Reading nanobody substitutions against the BnaCnng75790D protein

The target, BnaCnng75790D from Mesangiospermae (possibly a single domain of it): MTELGEKSRDISRWSLRGMTALVTGGSKGLGSAVVEELAMLGARVHTCARDETQLQECLLEWQAKGFQVTTSVCDVSSRVQREKLMETVSTLFQGKLNILVSLCTRKDH

The starting nanobody (VHH): QVQLQESGGGLVQPGGSLRLSCAASGFTFSKYIMSWVRQAPGEGREWVSAINSGGSKTTYADSVKGRFTIARDNVKNTLYLLMDSLKSDDTAVYYCARLDGTLYLGVDAYIWGQGTQVTVSS

This is the structural model for those sequences.
Amino acid sequence: MTELGEKSRDISRWSLRGMTALVTGGSKGLGSAVVEELAMLGARVHTCARDETQLQECLLEWQAKGFQVTTSVCDVSSRVQREKLMETVSTLFQGKLNILVSLCTRKDH
Amino acid sequence: QVQLQESGGGLVQPGGSLRLSCAASGFTFSKYIMSWVRQAPGEGREWVSAINSGGSKTTYADSVKGRFTIARDNVKNTLYLLMDSLKSDDTAVYYCARLDGTLYLGVDAYIWGQGTQVTVSS
């Protein structure tokens, strides 16, 4: 009883139900942690990354957790691909984007 | 053209077993996450199991964990669902689905087969 009540209060206190989010670079590291946190709080999250294989592995786990997450392959350093990403996000969220987290850093190779 | 064709459904007694197959064509099967999804009469679709492109990682819904096994053969472009210890609650149309990485509806982004009926009845 008390633990269920505490879980319910925690969820309500931190709920993002009805919110929409875009997280760039969400397939690994900080990006994936942000995606998971937002989705765990009830947000619908779209994320993108360049690495399709990593996105697949994330999607498999996110689906198993019941998270509402969508993905696309996108190189955010490309203006054309960023513009297409924003069209996709606008269509997906019917023009309602509440949260934007841009995690685009330069690669050091 | 992407095509998914399920087979292997049928009528079984509770406690019985079935093996479902899904033949895939029209795309590079080995690149995609594949899933089984089911729909009981008058109900929404329920995700059952998924397997990554290489077959090394599988996930299952709690309702089937320990009883069902998903597998894939990337040489034959075929997805499988091995179902053991079947219960009446498992009665549904079972769909083979390819998970498309782009979801514009926020819930499902699958390309679907036509389904195969599984009926568990005493």

The site centres on a target helix where hydrophobic Leu59, Leu60 and Ala64 lie among polar Gln56, Glu57, Glu61 and Gln63. Numbering is sequential along each chain and follows no antibody scheme. All structures and binding effects described here are inferred by computation, and none has been measured.

At the start, binder Ile33 in CDR1 and Asn52, Lys57 and Thr59 in CDR2 gather around target Leu60, and Lys57 also forms a salt bridge with target Glu61. Binder Ser53 and the backbone of Lys31 hydrogen-bond to target Gln56, while framework Trp47 rests against target Gln63 and Ala64. From CDR3, Leu99 meets target Leu59, Tyr104 meets target Leu92, and Tyr110 hydrogen-bonds to target Gln63. Each candidate is built from and compared with the incumbent, meaning the best design so far.

Candidate 1. G101Y+Y104V changes CDR3, where Gly101 grazes target Thr71 and Tyr104 lies against target Leu92. Predicted binding is weaker, so the starting design stays. The variant has no reliable pose from which to read contacts. Crowding at 101 or a shorter reach at 104 could be responsible, but the pair cannot separate them.

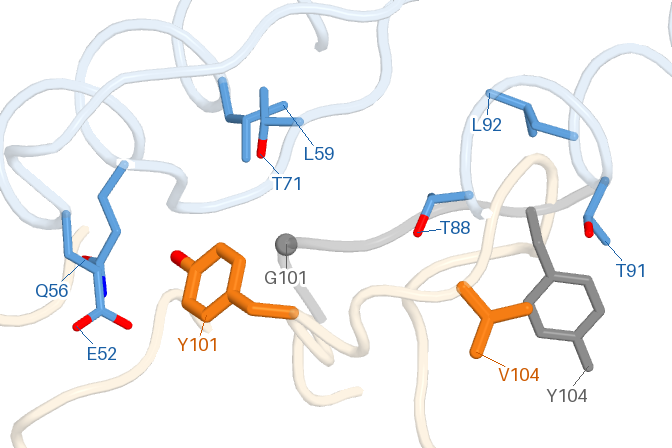
G101Y+Y104V overlaid on the earlier pose near target Thr71 and Leu92, with old side chains gray, new ones orange and target residues blue. In every panel, a dashed line is a polar contact in that particular model; the discussion ignores those that don't recur across predictions.

Candidate 2. G101P+L105P replaces the same glycine beside target Thr71, along with CDR3 Leu105, which has no consistent partner. Predicted affinity is much higher, and both prolines carry forward. Pro101 makes a backbone-to-backbone hydrogen bond with Thr71 on a target strand, Pro105 brushes target Phe67, Gln68 and Val69, and the unchanged Tyr104 now reaches target Arg44. Proline has no backbone NH, so its carbonyl must be the acceptor in that bond. The rings may hold the loop in a shape that suits the strand, though neither substitution can take the credit alone.

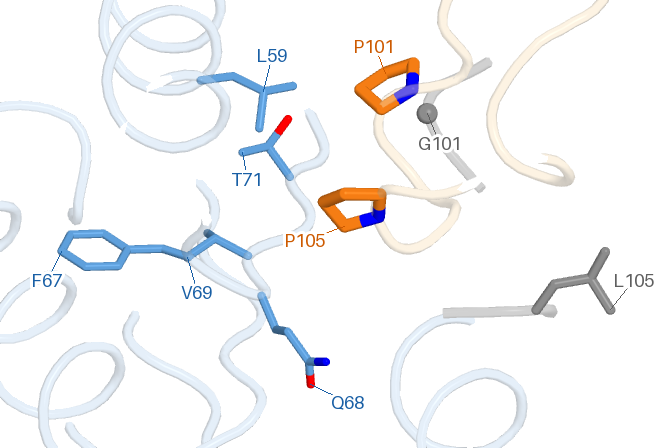
G101P+L105P beside target Phe67, Gln68, Val69 and Thr71, with the old binder overlaid on the new pose.

Candidate 3. T59Y puts an aromatic ring in CDR2, where threonine sits against target Leu60. The predicted effect is strongly negative, and Thr59 stays. The complex can no longer be modelled with confidence. A plausible reading is that the space against the helix fits a short side chain and leaves too little room for tyrosine.

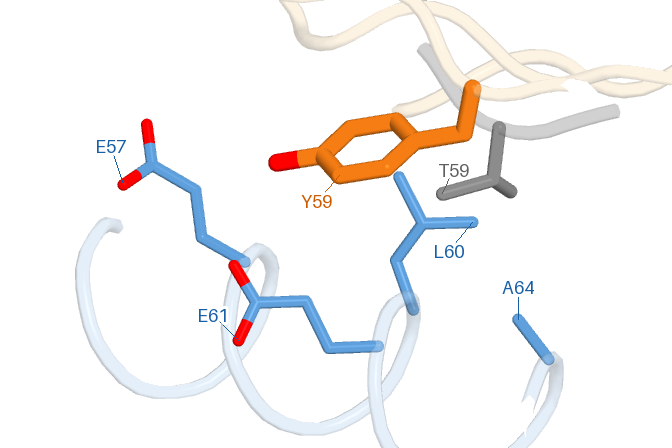
T59Y beside target Leu60, Glu61 and Ala64.

Candidate 4. L103F+P105D alters light CDR3 contacts, those of Leu103 with target Thr70 and of Pro105 with target Phe67, Gln68 and Val69. The pair is expected to reduce affinity sharply and is dropped. No dependable pose emerges. Aspartate may loosen the loop and bring a poorly accommodated charge to the strand, or phenylalanine may be too bulky.

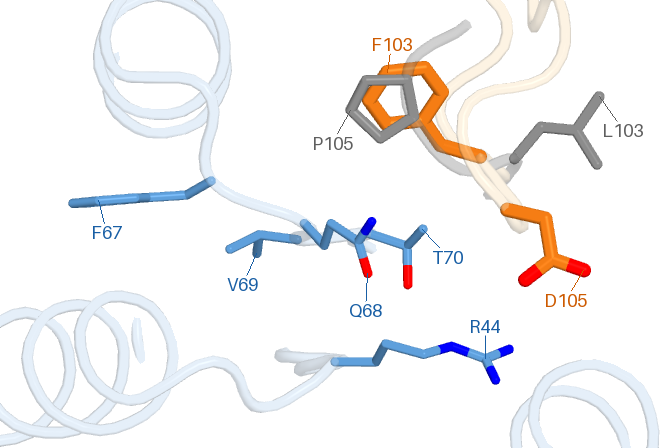
L103F+P105D overlaid on the earlier pose near target Phe67, Gln68, Val69 and Thr70.

Candidate 5. I33V+N52S shortens CDR1 Ile33, which contacts target Gln56, Leu59 and Leu60, and CDR2 Asn52, which also contacts Leu60. Predicted binding is far weaker, leaving the incumbent in place. The variant's placement is uncertain. Both substitutions look conservative, but together they remove material around the same target leucine and may leave it poorly covered.

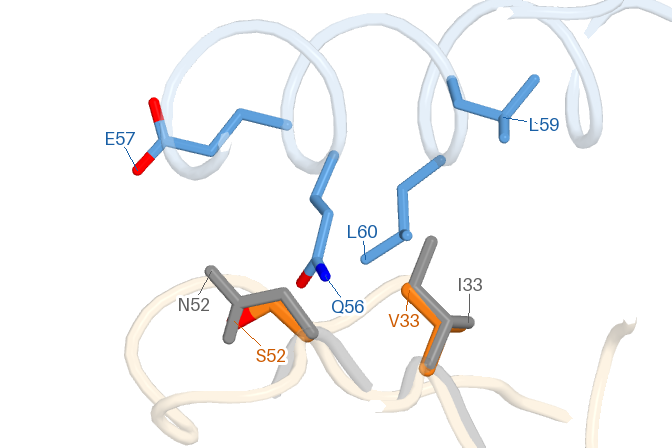
I33V+N52S overlaid on the earlier pose near target Gln56, Leu59 and Leu60.

Candidate 6. L103I moves the branch point of a CDR3 side chain that only skims target Thr70. This is predicted to be advantageous, and Ile103 joins the incumbent. Its contact with Thr70 is just as faint, and binder Leu99 loses its packing against target Leu59, so the contacts do not explain the gain. Branching nearer the backbone might favor an extended loop conformation.

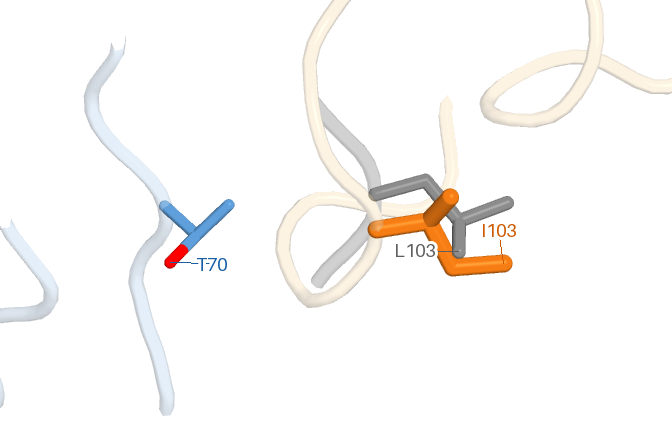
L103I next to target Thr70.

Candidate 7. S35Q lengthens a CDR1 residue that has no persistent contact with the target. Predicted affinity is essentially unchanged, and the incumbent keeps serine. Glutamine finds no steady partner either, which probably explains why it is tolerated.

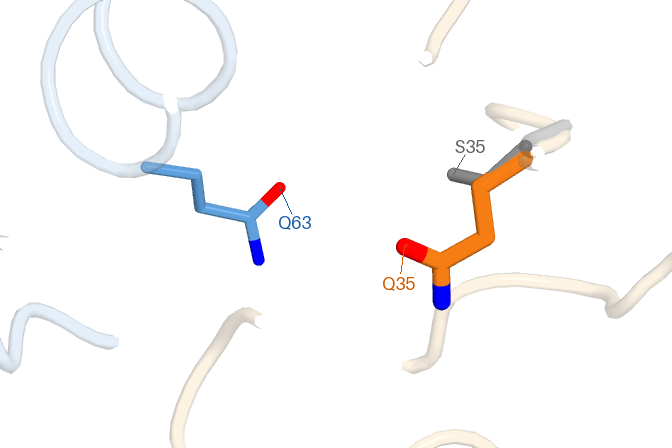
S35Q with target Gln63 nearby.

Candidate 8. T59Y comes up again, now in the Ile103 background, where binder Thr59 touches target Leu60 and Ala64. It is predicted to be severely damaging and is not kept. Once more there is no trustworthy pose. The same result in both backgrounds supports the idea that space beside this part of the helix is tight.

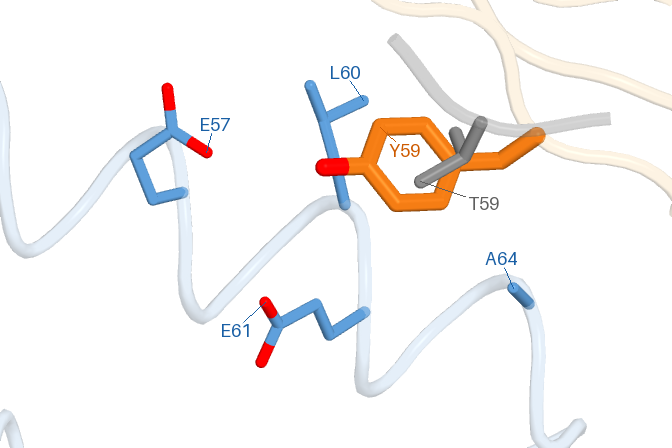
T59Y with target Glu57, Leu60, Glu61 and Ala64.

Candidate 9. P101H replaces the CDR3 proline whose backbone bonds to target Thr71. Predicted affinity is much lower, so proline remains. Histidine keeps the backbone bond, and binder Ile33 and Leu99 regain contact with target Leu59, but binder Tyr104 loses target Leu92 and Phe93. The hydrogen bond alone therefore seems insufficient. Proline may matter because it positions the rest of the loop over that hydrophobic patch.

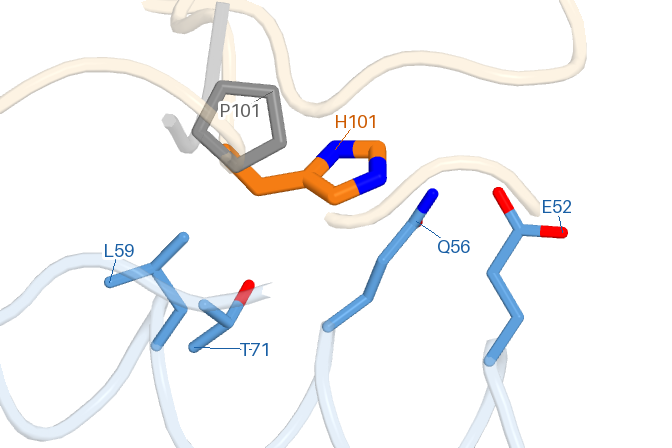
P101H near target Gln56, Leu59 and Thr71.

Candidate 10. Y104D puts a short acid in place of the CDR3 ring that lies against target Arg44, Thr70, Leu92 and Phe93. The predicted effect is large and negative, and the incumbent stands. No binding geometry can be assigned with confidence. Although aspartate could in principle pair with Arg44, it probably gives up too much packing and is costly to desolvate beside leucine and phenylalanine.

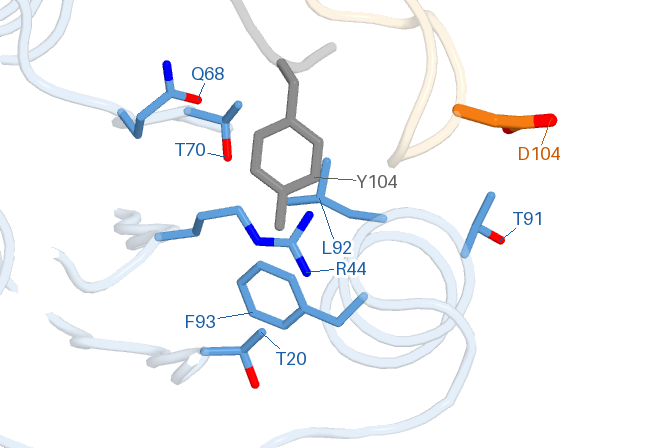
Y104D overlaid on the earlier pose near target Arg44, Thr70, Leu92 and Phe93.

Candidate 11. Y104W offers a larger ring system to the same target residues, Arg44, Thr70, Leu92 and Phe93. Predicted binding is much stronger, making this the new incumbent. Tryptophan retains those partners, extends over target Val45, Gln68 and Val69, and hydrogen-bonds to the backbone of Leu92. The broad indole likely fills the space between the strands and the Leu92 helix more completely, while its NH supplies a donor for a backbone carbonyl.

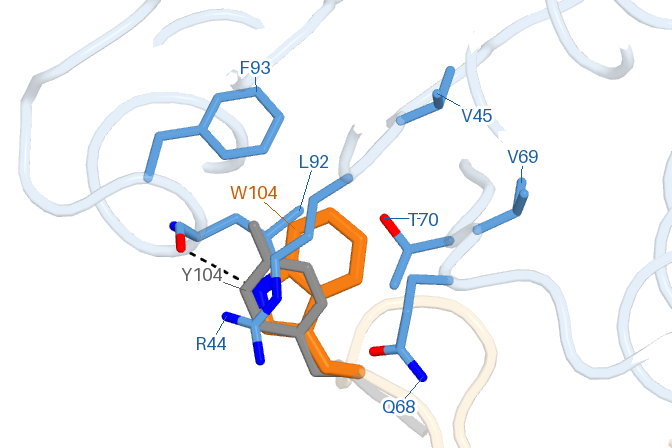
Y104W among target Arg44, Val45, Gln68, Val69, Thr70, Leu92 and Phe93.

Candidate 12. W104T exchanges that indole, with its spread of contacts from the target strands to Leu92 and Phe93, for a small polar side chain. It is expected to reduce affinity, and Trp104 stays. Threonine hydrogen-bonds to target Arg44, but the packing and the bond to Leu92 disappear. The new polar contact apparently cannot repay the loss of buried surface.

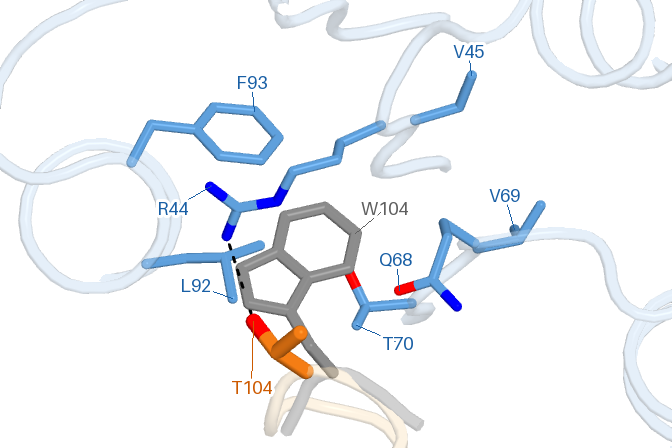
W104T near target Arg44, Thr70, Leu92 and Phe93.

Candidate 13. P101L puts leucine at the CDR3 position that pairs with the backbone of target Thr71. Predicted affinity is far lower, and the substitution is discarded. The pose is too uncertain to interpret. Taken with the histidine result, this suggests that proline's compact shape and restricted backbone matter more here than hydrophobicity.

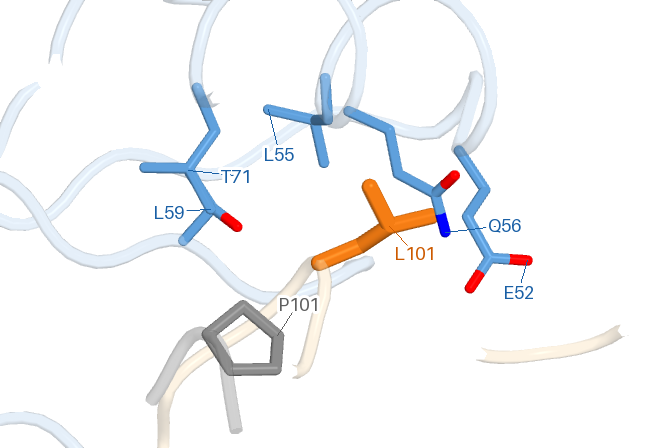
P101L overlaid on the earlier pose near target Leu55, Leu59 and Thr71.

Candidate 14. K57W replaces the CDR2 lysine that runs along target Glu57, Leu60 and Glu61 and forms a salt bridge with Glu61. The change is predicted to be highly damaging, so lysine is retained. The variant settles into no convincing pose. A rigid, neutral indole cannot make the salt bridge and probably fits this acidic stretch poorly.

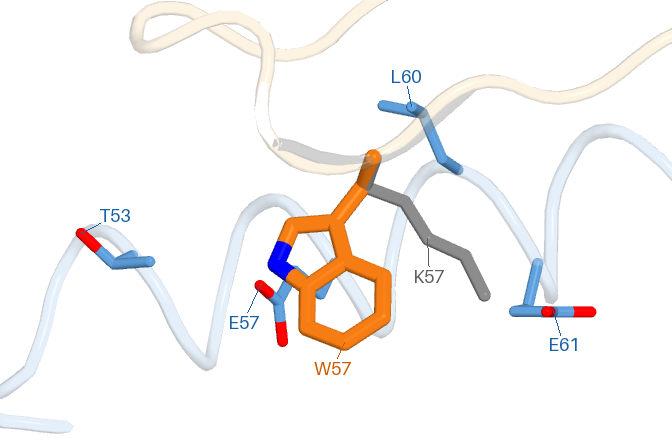
K57W overlaid on the earlier pose near target Glu57, Leu60 and Glu61.

Candidate 15. Y110P changes a CDR3 tyrosine that by now makes only glancing contact with target Gln63. Predicted binding is much weaker, and the incumbent holds. Pro110 has no lasting target contact, but losing so faint an interaction hardly explains the size of the effect. Proline may distort the base of the loop, or the tyrosine may support the binder's own structure.

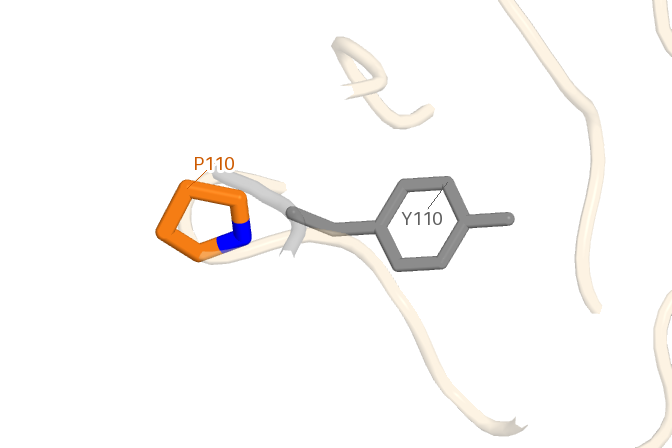
Y110P with the old binder overlaid on the new pose and no target residue close enough to draw.

Candidate 16. K57R+P101L alters both the CDR2 lysine paired with target Glu61 and the CDR3 proline bonded to target Thr71. The combination is expected to reduce affinity greatly, and neither substitution is kept. Its contacts cannot be read reliably. P101L alone already carries a large predicted penalty and could account for this one, so the result says little about arginine, which preserves the positive charge.

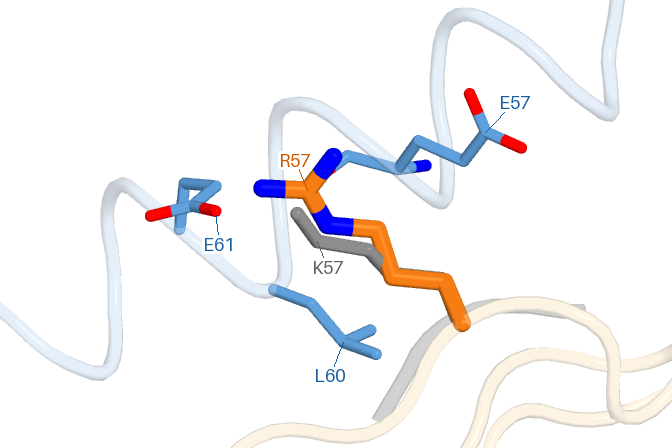
K57R overlaid on the earlier pose near target Glu57, Leu60 and Glu61.

The best design overall is candidate 11, which carries G101P+L103I+Y104W+L105P. Its predicted affinity is much higher than that of the start, and its interface is modelled with confidence.

Its sequence: QVQLQESGGGLVQPGGSLRLSCAASGFTFSKYIMSWVRQAPGEGREWVSAINSGGSKTTYADSVKGRFTIARDNVKNTLYLLMDSLKSDDTAVYYCARLDPTIWPGVDAYIWGQGTQVTVSS

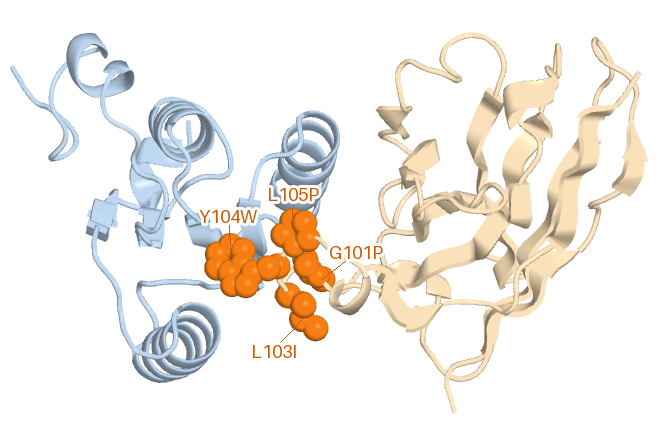
The whole final complex, with the target pale blue, the binder pale orange and the side chains that differ from the start as orange spheres.

For this target, the predictions favor a binder that covers both the Leu60 helix and the neighboring strands. On the strand side they favor a large aromatic at binder position 104, with tryptophan the best of those tried, reaching from target Arg44 and Val45 to Leu92 and Phe93. They also favor proline at 101, bonded to the backbone of target Thr71, and isoleucine over leucine at 103. Binder Pro105 rests on target Gln68 and belongs to the preferred loop, although its contribution is never isolated.

On the helix side, the favored arrangement surrounds target Leu60 with binder Ile33, Ala50, Asn52 and a compact Thr59. Binder Ser53 and Ser56 offer hydrogen bonds to target Gln56 and Glu57 respectively, framework Trp47 covers target Ala64, and binder Lys57 supplies a positive charge for target Glu61.

The predictions argue against tyrosine at binder position 59, tryptophan at 57, shortening 33 and 52 together, histidine or leucine at 101, small or acidic residues at 104, L103F+P105D, and proline at 110. Extra bulk is expected to help at 104, where the target offers a broad surface to receive it, while the positions tested around Leu60 fare best with the side chains they already have.